The starting design is an 85-residue helical minibinder set against dephospho-CoA kinase from Sulfolobaceae, the enzyme that completes coenzyme A synthesis. Every structure and outcome here is a prediction model's reading of the interface, and none is a laboratory measurement.

Target sequence, possibly one domain of the protein: MPGSGKGELANLFREKGIKVITMSDVLRERYSKEAKQGERLMDFAFRMRNSHGKGVVAKMCLEKLDGSEKVVVFDGVRNWEEIEEFKKAGEVVIINVHSSPKVRYERILRRGRRDDSLTMEGLRKRDFEELQMGIGTVIALADYVLVNDKGLEEFKREAEDLVNRLI

Starting binder: DERREFLEQFFNDGDENPKPGLEALFENPYFSEFEKEFIELALEILKERGYDFTKDEVIDEFLFKIMFEDGDFTVEDVVEELIKQ

Modelled complex:
């Protein structure tokens, strides 16, 4: 997302001293250390899921914890199996950050060769929903939803209220 | 589903068998001209900035962002991630 919703929420947690783990970064880190010769990032990702289950990235993330943490934020949950792994470690609260895709549709339809503002949200979301590895279930079962439709300052205020309630 | 199973044939081989090039994905009807143009634009930007990435590398990053990251990203997000490595 262009710098508005999830990033701002994650930063608010960090400002309160809460560890925030970006799950895809953990997977990329493991790829850099454990990839076989010639293995692409997607090859590694599929191999990990096939070998260790759909919750493997959550397991990798939990390995990053040292046991002293009271609250940890995991940014980028993609499927329910990851939630199930986190539930083994503690109480889980799911937060969904929603933005309006309609404006992005209009911009993307005017694309040119030098237009680097193109986004997948809004144009091909339906075509790639099957590639999303169970995120529809996670979104449907979210405990809280923040909507980024009233401007950054209003979103920040709502996000800060939520953060203070959770910590 | 059909796209996930199709994609798995390109990635999910732990054997030493040769894997198909990612460019073959765009000859499949599951992918549209938009995805092709997205990839070509990313390649063009990378070349303009002095980087020599293969199409295969750009497609790999694009698909990873779709499947394992936020599905709301721009061509610049793909470009910047590749440059970071």
């Amino acid at each position: 997302m262009p710098g508005s919703g999830k990033g701002e929420l994650a930063n608010l947690f960090r400002e309160k001293g809460i560890k925030v783990i970006t799950m895809s970064d953990v997977l990329r880190e493991r790829y850099s250390k454990e990839a076989k010769q010639g293995e692409r990032l997607m090859d590694f990702a599929f191999r990990m899921r096939n070998s260790h289950g759909k919750g493997v990235v959550a397991k990798m993330c939990l390995e990053k914890l040292d046991g002293s943490e009271k609250v940890v934020v995991f940014d980028g949950v993609r499927n329910w199996e990851e939630i199930e792994e986190f539930k083994k470690a503690g109480e889980v609260v799911i937060i969904n950050v929603h933005s309006s895709p309609k404006v992005r549709y209009e911009r993307i339809l005017r694309r040119g060769r030098r237009d680097d503002s193109l986004t997948m949200e809004g144009l091909r979301k339906r075509d790639f929903e099957e590639l999303q590895m169970g995120i529809g279930t996670v979104i449907a079962l979210a405990d809280y939803v923040l909507v980024n439709d009233k401007g950054l300052e209003e979103f920040k205020r709502e996000a800060e209220d939520l953060v203070n309630r959770l910590i | 589903d059909e796209r996930r199973e199709f994609l798995e044939q390109f990635f999910n081989d732990g054997d030493e068998n040769p894997k198909p090039g990612l460019e073959a994905l765009f000859e499949n009807p599951y992918f549209s001209e938009f995805e092709k143009e997205f990839i070509e634009l990313a390649l063009e930007i990378l070349k303009e900035r002095g980087y020599d990435f293969t199409k295969d590398e750009v497609i790999d990053e694009f698909l990873f962002k779709i499947m394992f990251e936020d599905g709301d990203f721009t061509v610049e997000d793909v470009v910047e991630e590749l440059i970071k490595q």

The binder lays helix 4 across a largely hydrophobic patch, where its Leu63, Phe64, Met67 and Phe68 all meet target Met42. Binder Asp60 hydrogen-bonds to the target backbone beside this patch, and binder Glu61, Glu69 and Glu81 form salt bridges with target Arg28. Helix 1 rests on target Phe46, helix 2 and the loop before it touch target Arg40, and helix 3 reaches toward target Leu118. Each step mutates the reference, meaning the best design so far, and is compared with it.

The first step changes binder Glu69 to Leu, in the loop after helix 4. The glutamate packs against and hydrogen-bonds to target Ser24, pairs with Arg28 and makes a backbone hydrogen bond to Arg78, though it also lies near the like-charged Asp25. The mutation is predicted to impair binding, and the reference stays. Leu69 only grazes Arg78, and the binder shifts. A hydrocarbon side chain can offer neither a hydrogen bond nor a salt bridge, which probably costs more than is saved by removing a charge near Asp25.

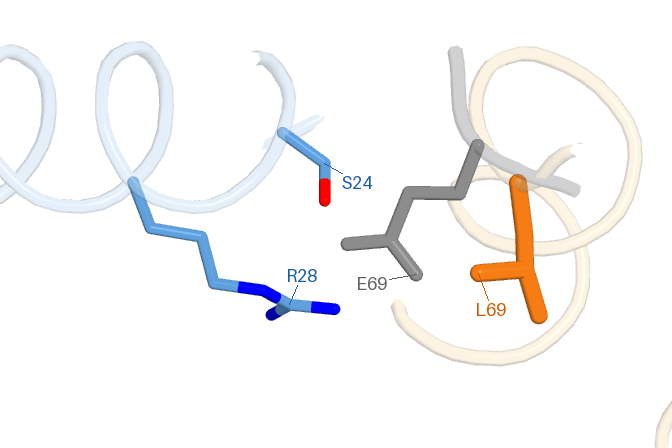
Glu69 to Leu beside target Ser24 and Arg28, with the old side chain in gray, the new one in orange and target residues in blue. Throughout, dashed lines are the polar contacts of just the one model drawn; some don't hold up in repeat predictions, and the text doesn't count them.

Next comes Leu22 to Asn in binder helix 2, where the leucine packs against target Arg40. The variant is about level with the reference by the score and is not adopted. Asn22 finds no lasting partner, and the pose moves. Binder Lys19 no longer packs on target Asp43, Pro20 loses its backbone hydrogen bond to Arg40, and Asp60 loses its packing on Leu41. A new salt bridge from binder Glu76 to target Arg111 may offset these losses.

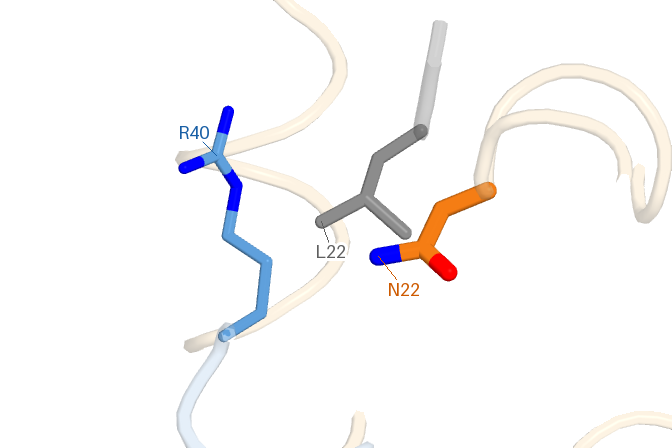
Leu22 to Asn, shown with target Arg40.

Phe64 to Gln alters binder helix 4, at a ring that lies against target Ser24, Leu27, Arg28, Leu41 and Met42. This is a far poorer predicted binder, and it is set aside. The model cannot place it on the target with confidence, so there are no new contacts to interpret. The likely cause is that a flexible, polar amide cannot fill a mostly nonpolar hollow as a broad aromatic ring does.

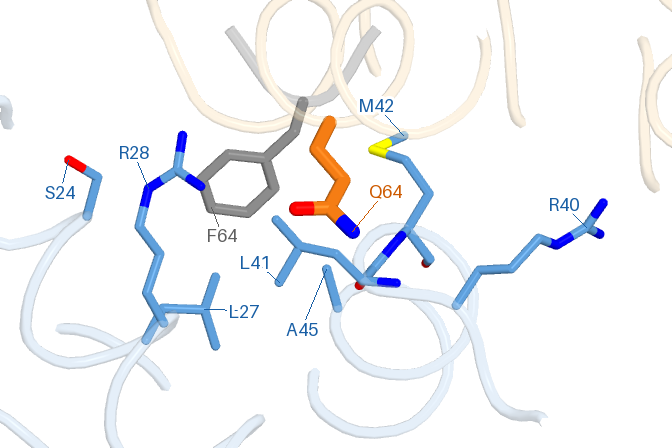
Phe64 to Gln, with the variant laid onto the earlier design's pose, among target Ser24, Leu27, Arg28, Leu41 and Met42.

In binder helix 1, the next step takes Arg4 to Gln. The arginine packs on target Met133 and sits close to another positive charge, target Arg49. The modelled interface improves, and the Gln4 design becomes the reference. Glutamine makes only light contact with Arg49, Lys54, Met133 and Gly134. Since it adds no firm interaction, the gain plausibly comes from relieving repulsion while keeping a polar side chain that is comfortable in a helix.

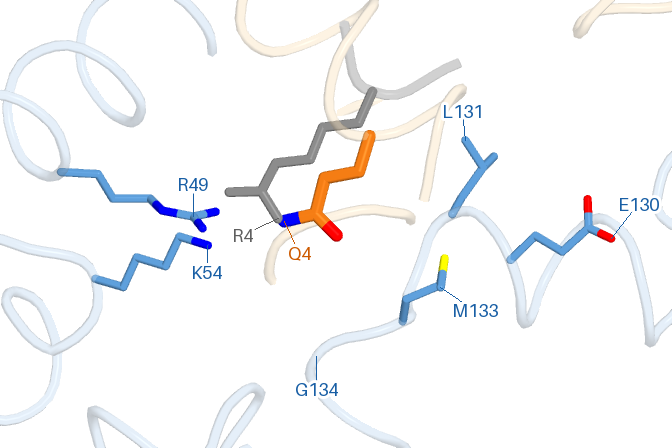
Arg4 to Gln, with target residues including Arg49, Lys54, Met133 and Gly134.

Phe64 to Leu returns to the binder ring that sits among target Leu27, Arg28, Leu41 and Met42. The mutation is predicted to be severely damaging, and Phe64 is kept. As with glutamine, no reliable placement emerges. Leucine is hydrophobic, so polarity alone cannot account for both results. Taken together, they suggest that this hollow needs the size and flat shape of the ring.

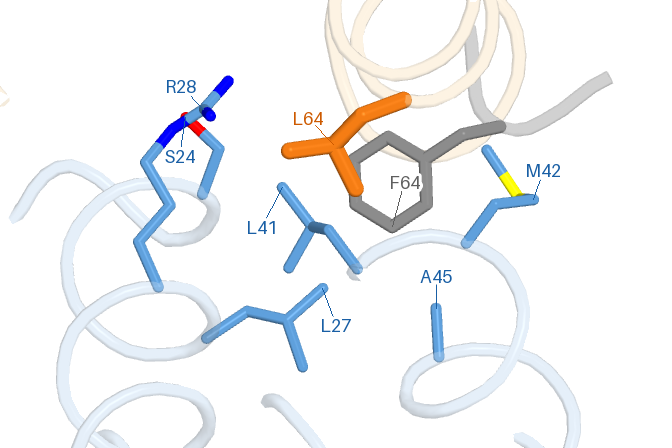
Phe64 to Leu among target Ser24, Leu27, Arg28, Leu41, Met42 and Ala45.

The following step makes the same exchange in binder helix 1, Phe11 to Leu. Here the ring spans target Met42, Asp43 and Phe46. The variant is inferior by the score, leaving the reference unchanged. Leu11 holds on to Phe46 alone, the binder repositions, and a salt bridge that the reference makes between binder Arg3 and target Glu130 disappears. The smaller side chain seems unable to cover Met42 and Phe46 at once.

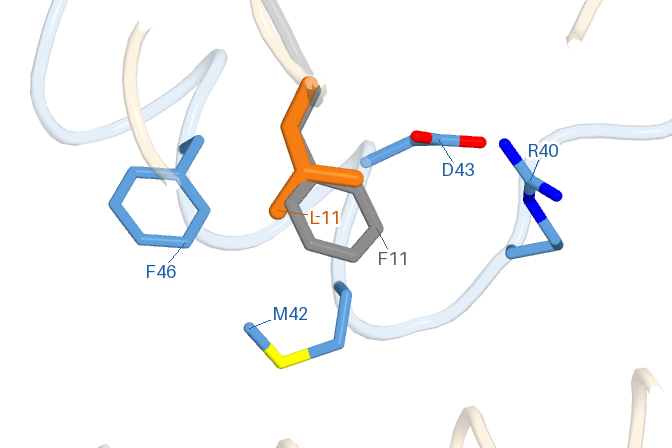
Phe11 to Leu, with target Arg40, Met42, Asp43 and Phe46.

Phe11 to Asn puts a short amide in place of that same ring over target Met42, Asp43 and Phe46. The modelled interface deteriorates, so Phe11 remains. Asn11 has no consistent contact with the target. In the altered pose, binder Met67 gains a backbone hydrogen bond to target Arg78, but binder Asn12 loses its hydrogen bond to Asn50, and Lys19 and Ile66 come away from Asp43 and Leu131 respectively. Both replacements at position 11 point to a need for a broad nonpolar surface to seat helix 1.

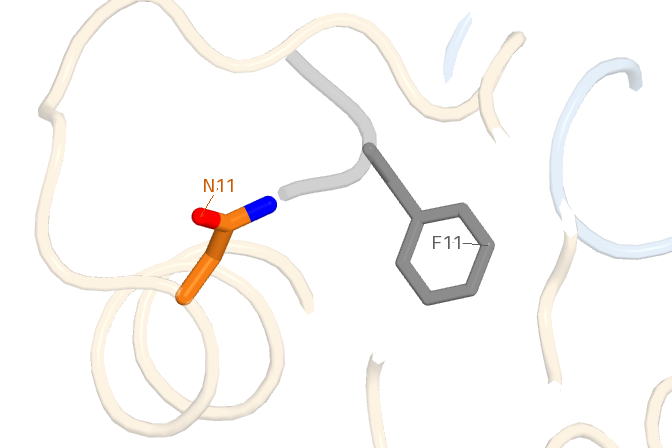
Phe11 to Asn, with the old binder laid onto the new pose and no target residue near enough to draw.

Glu69 to Arg reverses the charge of the binder loop residue that engages target Ser24 and Arg28 and lies near Asp25. The result is a poorer predicted binder, which is not carried forward. Arg69 keeps only the backbone hydrogen bond to Arg78 and forms no salt bridge with Asp25. As the pose changes, binder Arg3 trades target Glu130 for Glu129 and packs on Met133, binder Glu35 nears the like-charged Glu129, and binder Ile66 leaves Phe128 and Leu131. As with leucine, losing the Ser24 and Arg28 interactions is the probable cost.

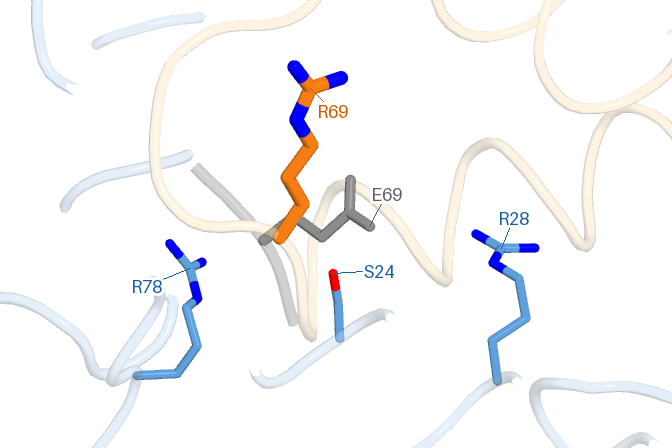
Glu69 to Arg, with target Ser24, Arg28 and Arg78.

Leu22 to Ala trims the binder side chain resting on target Arg40 to a methyl group. It is predicted to impair binding greatly, and leucine is retained. Ala22 makes no stable contact and the binder moves, breaking the Arg3 salt bridge to target Glu130, the packing of Phe11 on target Asp43 and the Asn12 hydrogen bond to target Asn50. Asparagine also gave up Arg40 with no clear penalty, so that loss does not explain the size of this drop. The disturbance of helix 1 may matter more.

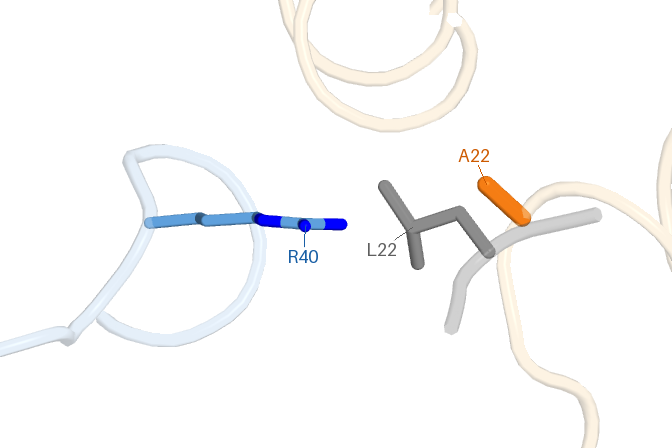
Leu22 to Ala, shown with target Arg40.

Asp60 to Val changes a residue in binder helix 4 that packs on target Arg40 and Leu41 and hydrogen-bonds to the backbone of Leu41 and Met42. By the score the variant is far inferior, and it is dropped. No trustworthy pose is found for it. The aspartate appears to cap the start of a target helix, accepting hydrogen bonds from its exposed backbone NH groups. Valine cannot do this, and its branched shape is also a poor fit for the binder's own helix.

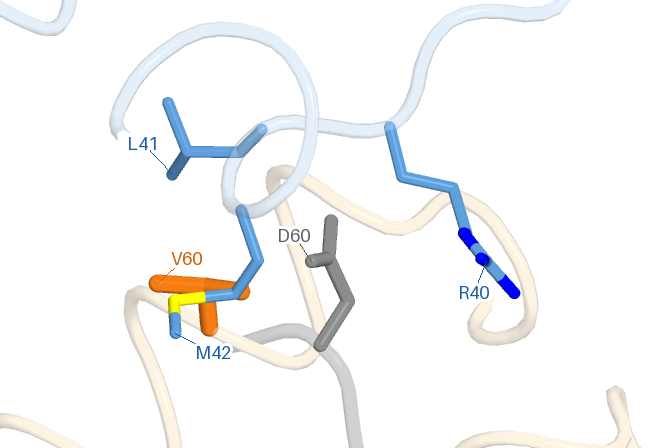
Asp60 to Val, with the variant laid onto the earlier design's pose, beside target Arg40, Leu41 and Met42.

The next step moves to binder helix 3 with Phe34 to Glu. In the reference, the ring lies on target Leu118, Gly122 and Leu123. The mutation is predicted to be advantageous, and the new reference carries both Gln4 and Glu34. The glutamate merely brushes Leu118. The pose adjusts, with binder Asp56 losing its salt bridge to target Arg40 and binder Ile66 losing its packing on Phe128 and Leu131. These losses do not explain the gain, although the ring may have held the binder in a less favorable orientation.

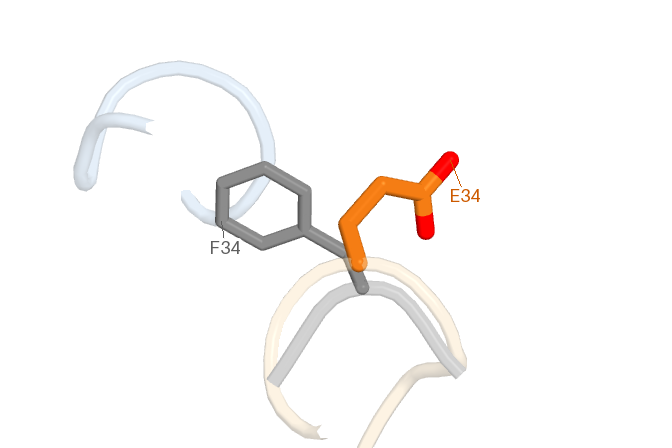
Phe34 to Glu, with the old binder laid onto the new pose and no target residue close enough to show.

Asp60 to Asn keeps the side chain's shape and removes its charge. In the current reference this binder aspartate packs on target Arg40, Leu41 and Met42 and hydrogen-bonds to the backbone of the latter two. The modelled interface deteriorates, and Asp60 stays. In a shifted pose, Asn60 still packs on Leu41 and Met42 and bonds to the Met42 backbone, but it loses the Leu41 hydrogen bond and the contact with Arg40. An amide probably does only part of the carboxylate's job, which fits a smaller penalty than valine's.

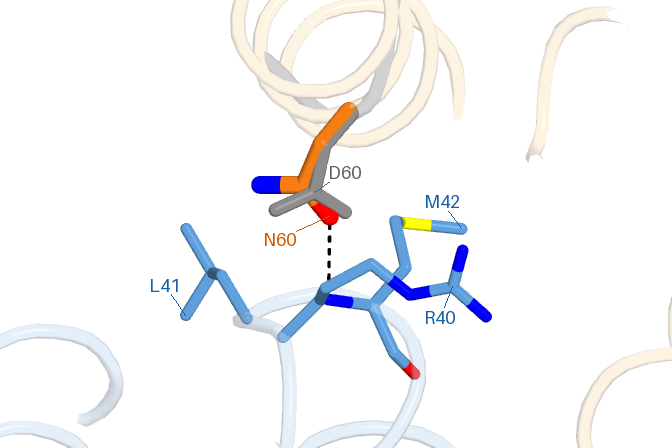
Asp60 to Asn beside target Arg40, Leu41 and Met42.

Leu22 to Gln places a longer amide where the binder's leucine meets target Arg40. This variant is a poorer predicted binder and is not kept. Gln22 only skims Arg40 and Met42, the binder shifts, and its Pro20 loses the backbone hydrogen bond to Arg40. Asparagine lost that bond too, so the contacts do not cleanly separate the two amides, and the references also differ. All three replacements move the pose, suggesting that leucine helps position the binder.

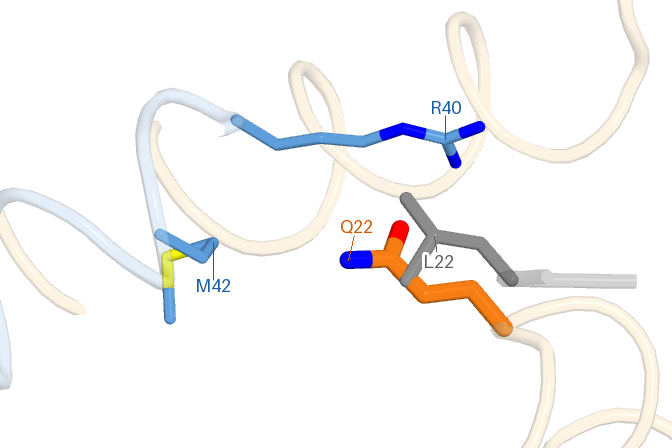
Leu22 to Gln, with target Arg40 and Met42.

At the binder's N-terminus, a step changes Asp1 to Ser. In the reference the aspartate packs on target Gln132 and lies near the negatively charged Glu130. The variant is superior by the score and becomes the reference, adding Ser1 to Gln4 and Glu34. Serine has just a glancing contact with Met133. As at position 4, the likely benefit is the removal of a like charge at the rim of the interface.

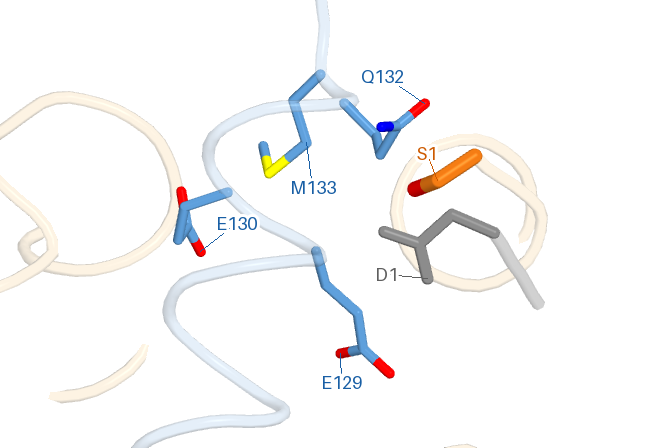
Asp1 to Ser, with target Glu129, Glu130, Gln132 and Met133.

Glu37 to Lys reverses a charge in binder helix 3, at a residue that hardly reaches target Ser117. The mutation is predicted to be tolerated, with no clear gain, so the reference keeps Glu37. Lys37 has no persistent target contact, while neighboring binder Phe38 picks up packing on target Leu123. The position is probably too peripheral for its charge to matter much.

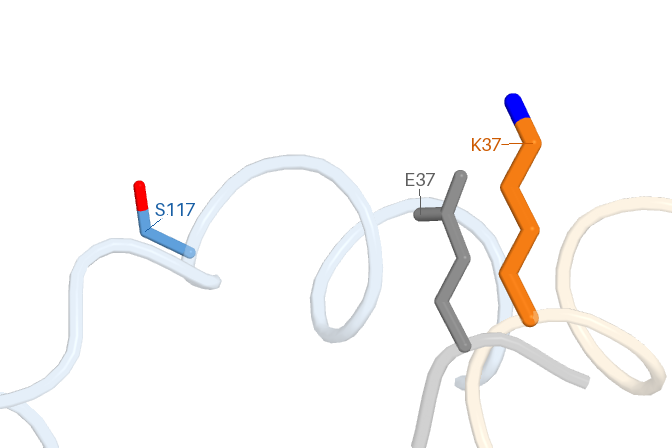
Glu37 to Lys, shown with target Ser117.

Glu69 to Trp brings a large aromatic group to the binder position that hydrogen-bonds to target Ser24 and pairs with Arg28. It is predicted to impair binding, and the glutamate is retained. Trp69 touches Ser24 and Arg78 only faintly. The pose shifts, taking binder Gln4 off target Met133 and binder Phe68 off target Phe46. Aliphatic, basic and aromatic replacements all fall short here, which suggests that the site favors the carboxylate itself.

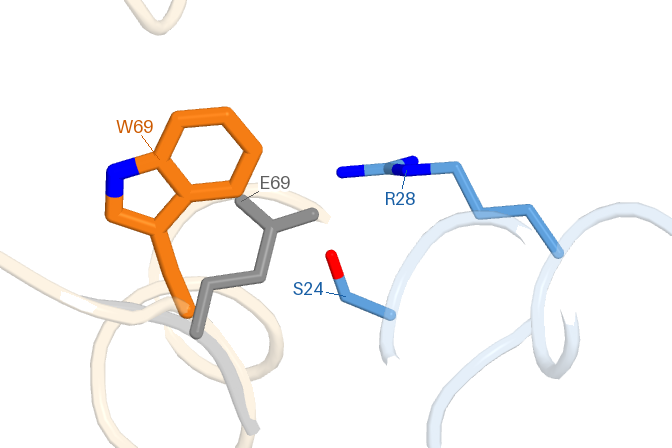
Glu69 to Trp, with target Ser24 and Arg28.

The best design overall carries Asp1 to Ser, Arg4 to Gln and Phe34 to Glu. It is a far better predicted binder than the start, and its interface is modelled with confidence.

Final binder: SERQEFLEQFFNDGDENPKPGLEALFENPYFSEEEKEFIELALEILKERGYDFTKDEVIDEFLFKIMFEDGDFTVEDVVEELIKQ

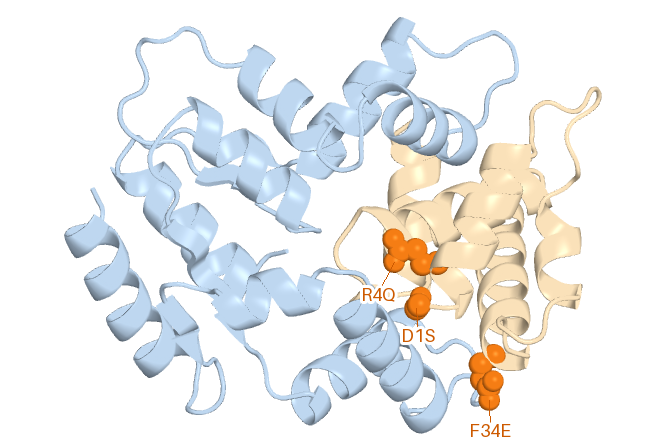
The whole final complex, with the target in pale blue, the binder in pale orange and the side chains that differ from the start as orange spheres.

For this target, the predictions favor aromatic rings over the hydrophobic patch: binder Phe64 against target Leu27, Leu41 and Met42, and binder Phe11 across Met42 and Phe46. Leucine is no substitute at either position. Binder Leu63, Met67 and Phe68 complete this surface in the model but are untested. The predictions also favor carboxylates beside the patch, with binder Asp60 accepting hydrogen bonds from the backbone of target Leu41 and Met42, and binder Glu69 engaging target Ser24 and Arg28. Leucine is the safest choice at binder position 22 against target Arg40, although asparagine is about level with it.

At the rim, the predictions favor neutral polar residues at binder positions 1 and 4, and glutamate over phenylalanine at 34, while 37 accepts either charge. What they count against is shrinking the rings at 11 and 64, replacing the carboxylates at 60 and 69, cutting position 22 down to alanine, and placing a like charge on the binder next to target Arg49 or Glu130.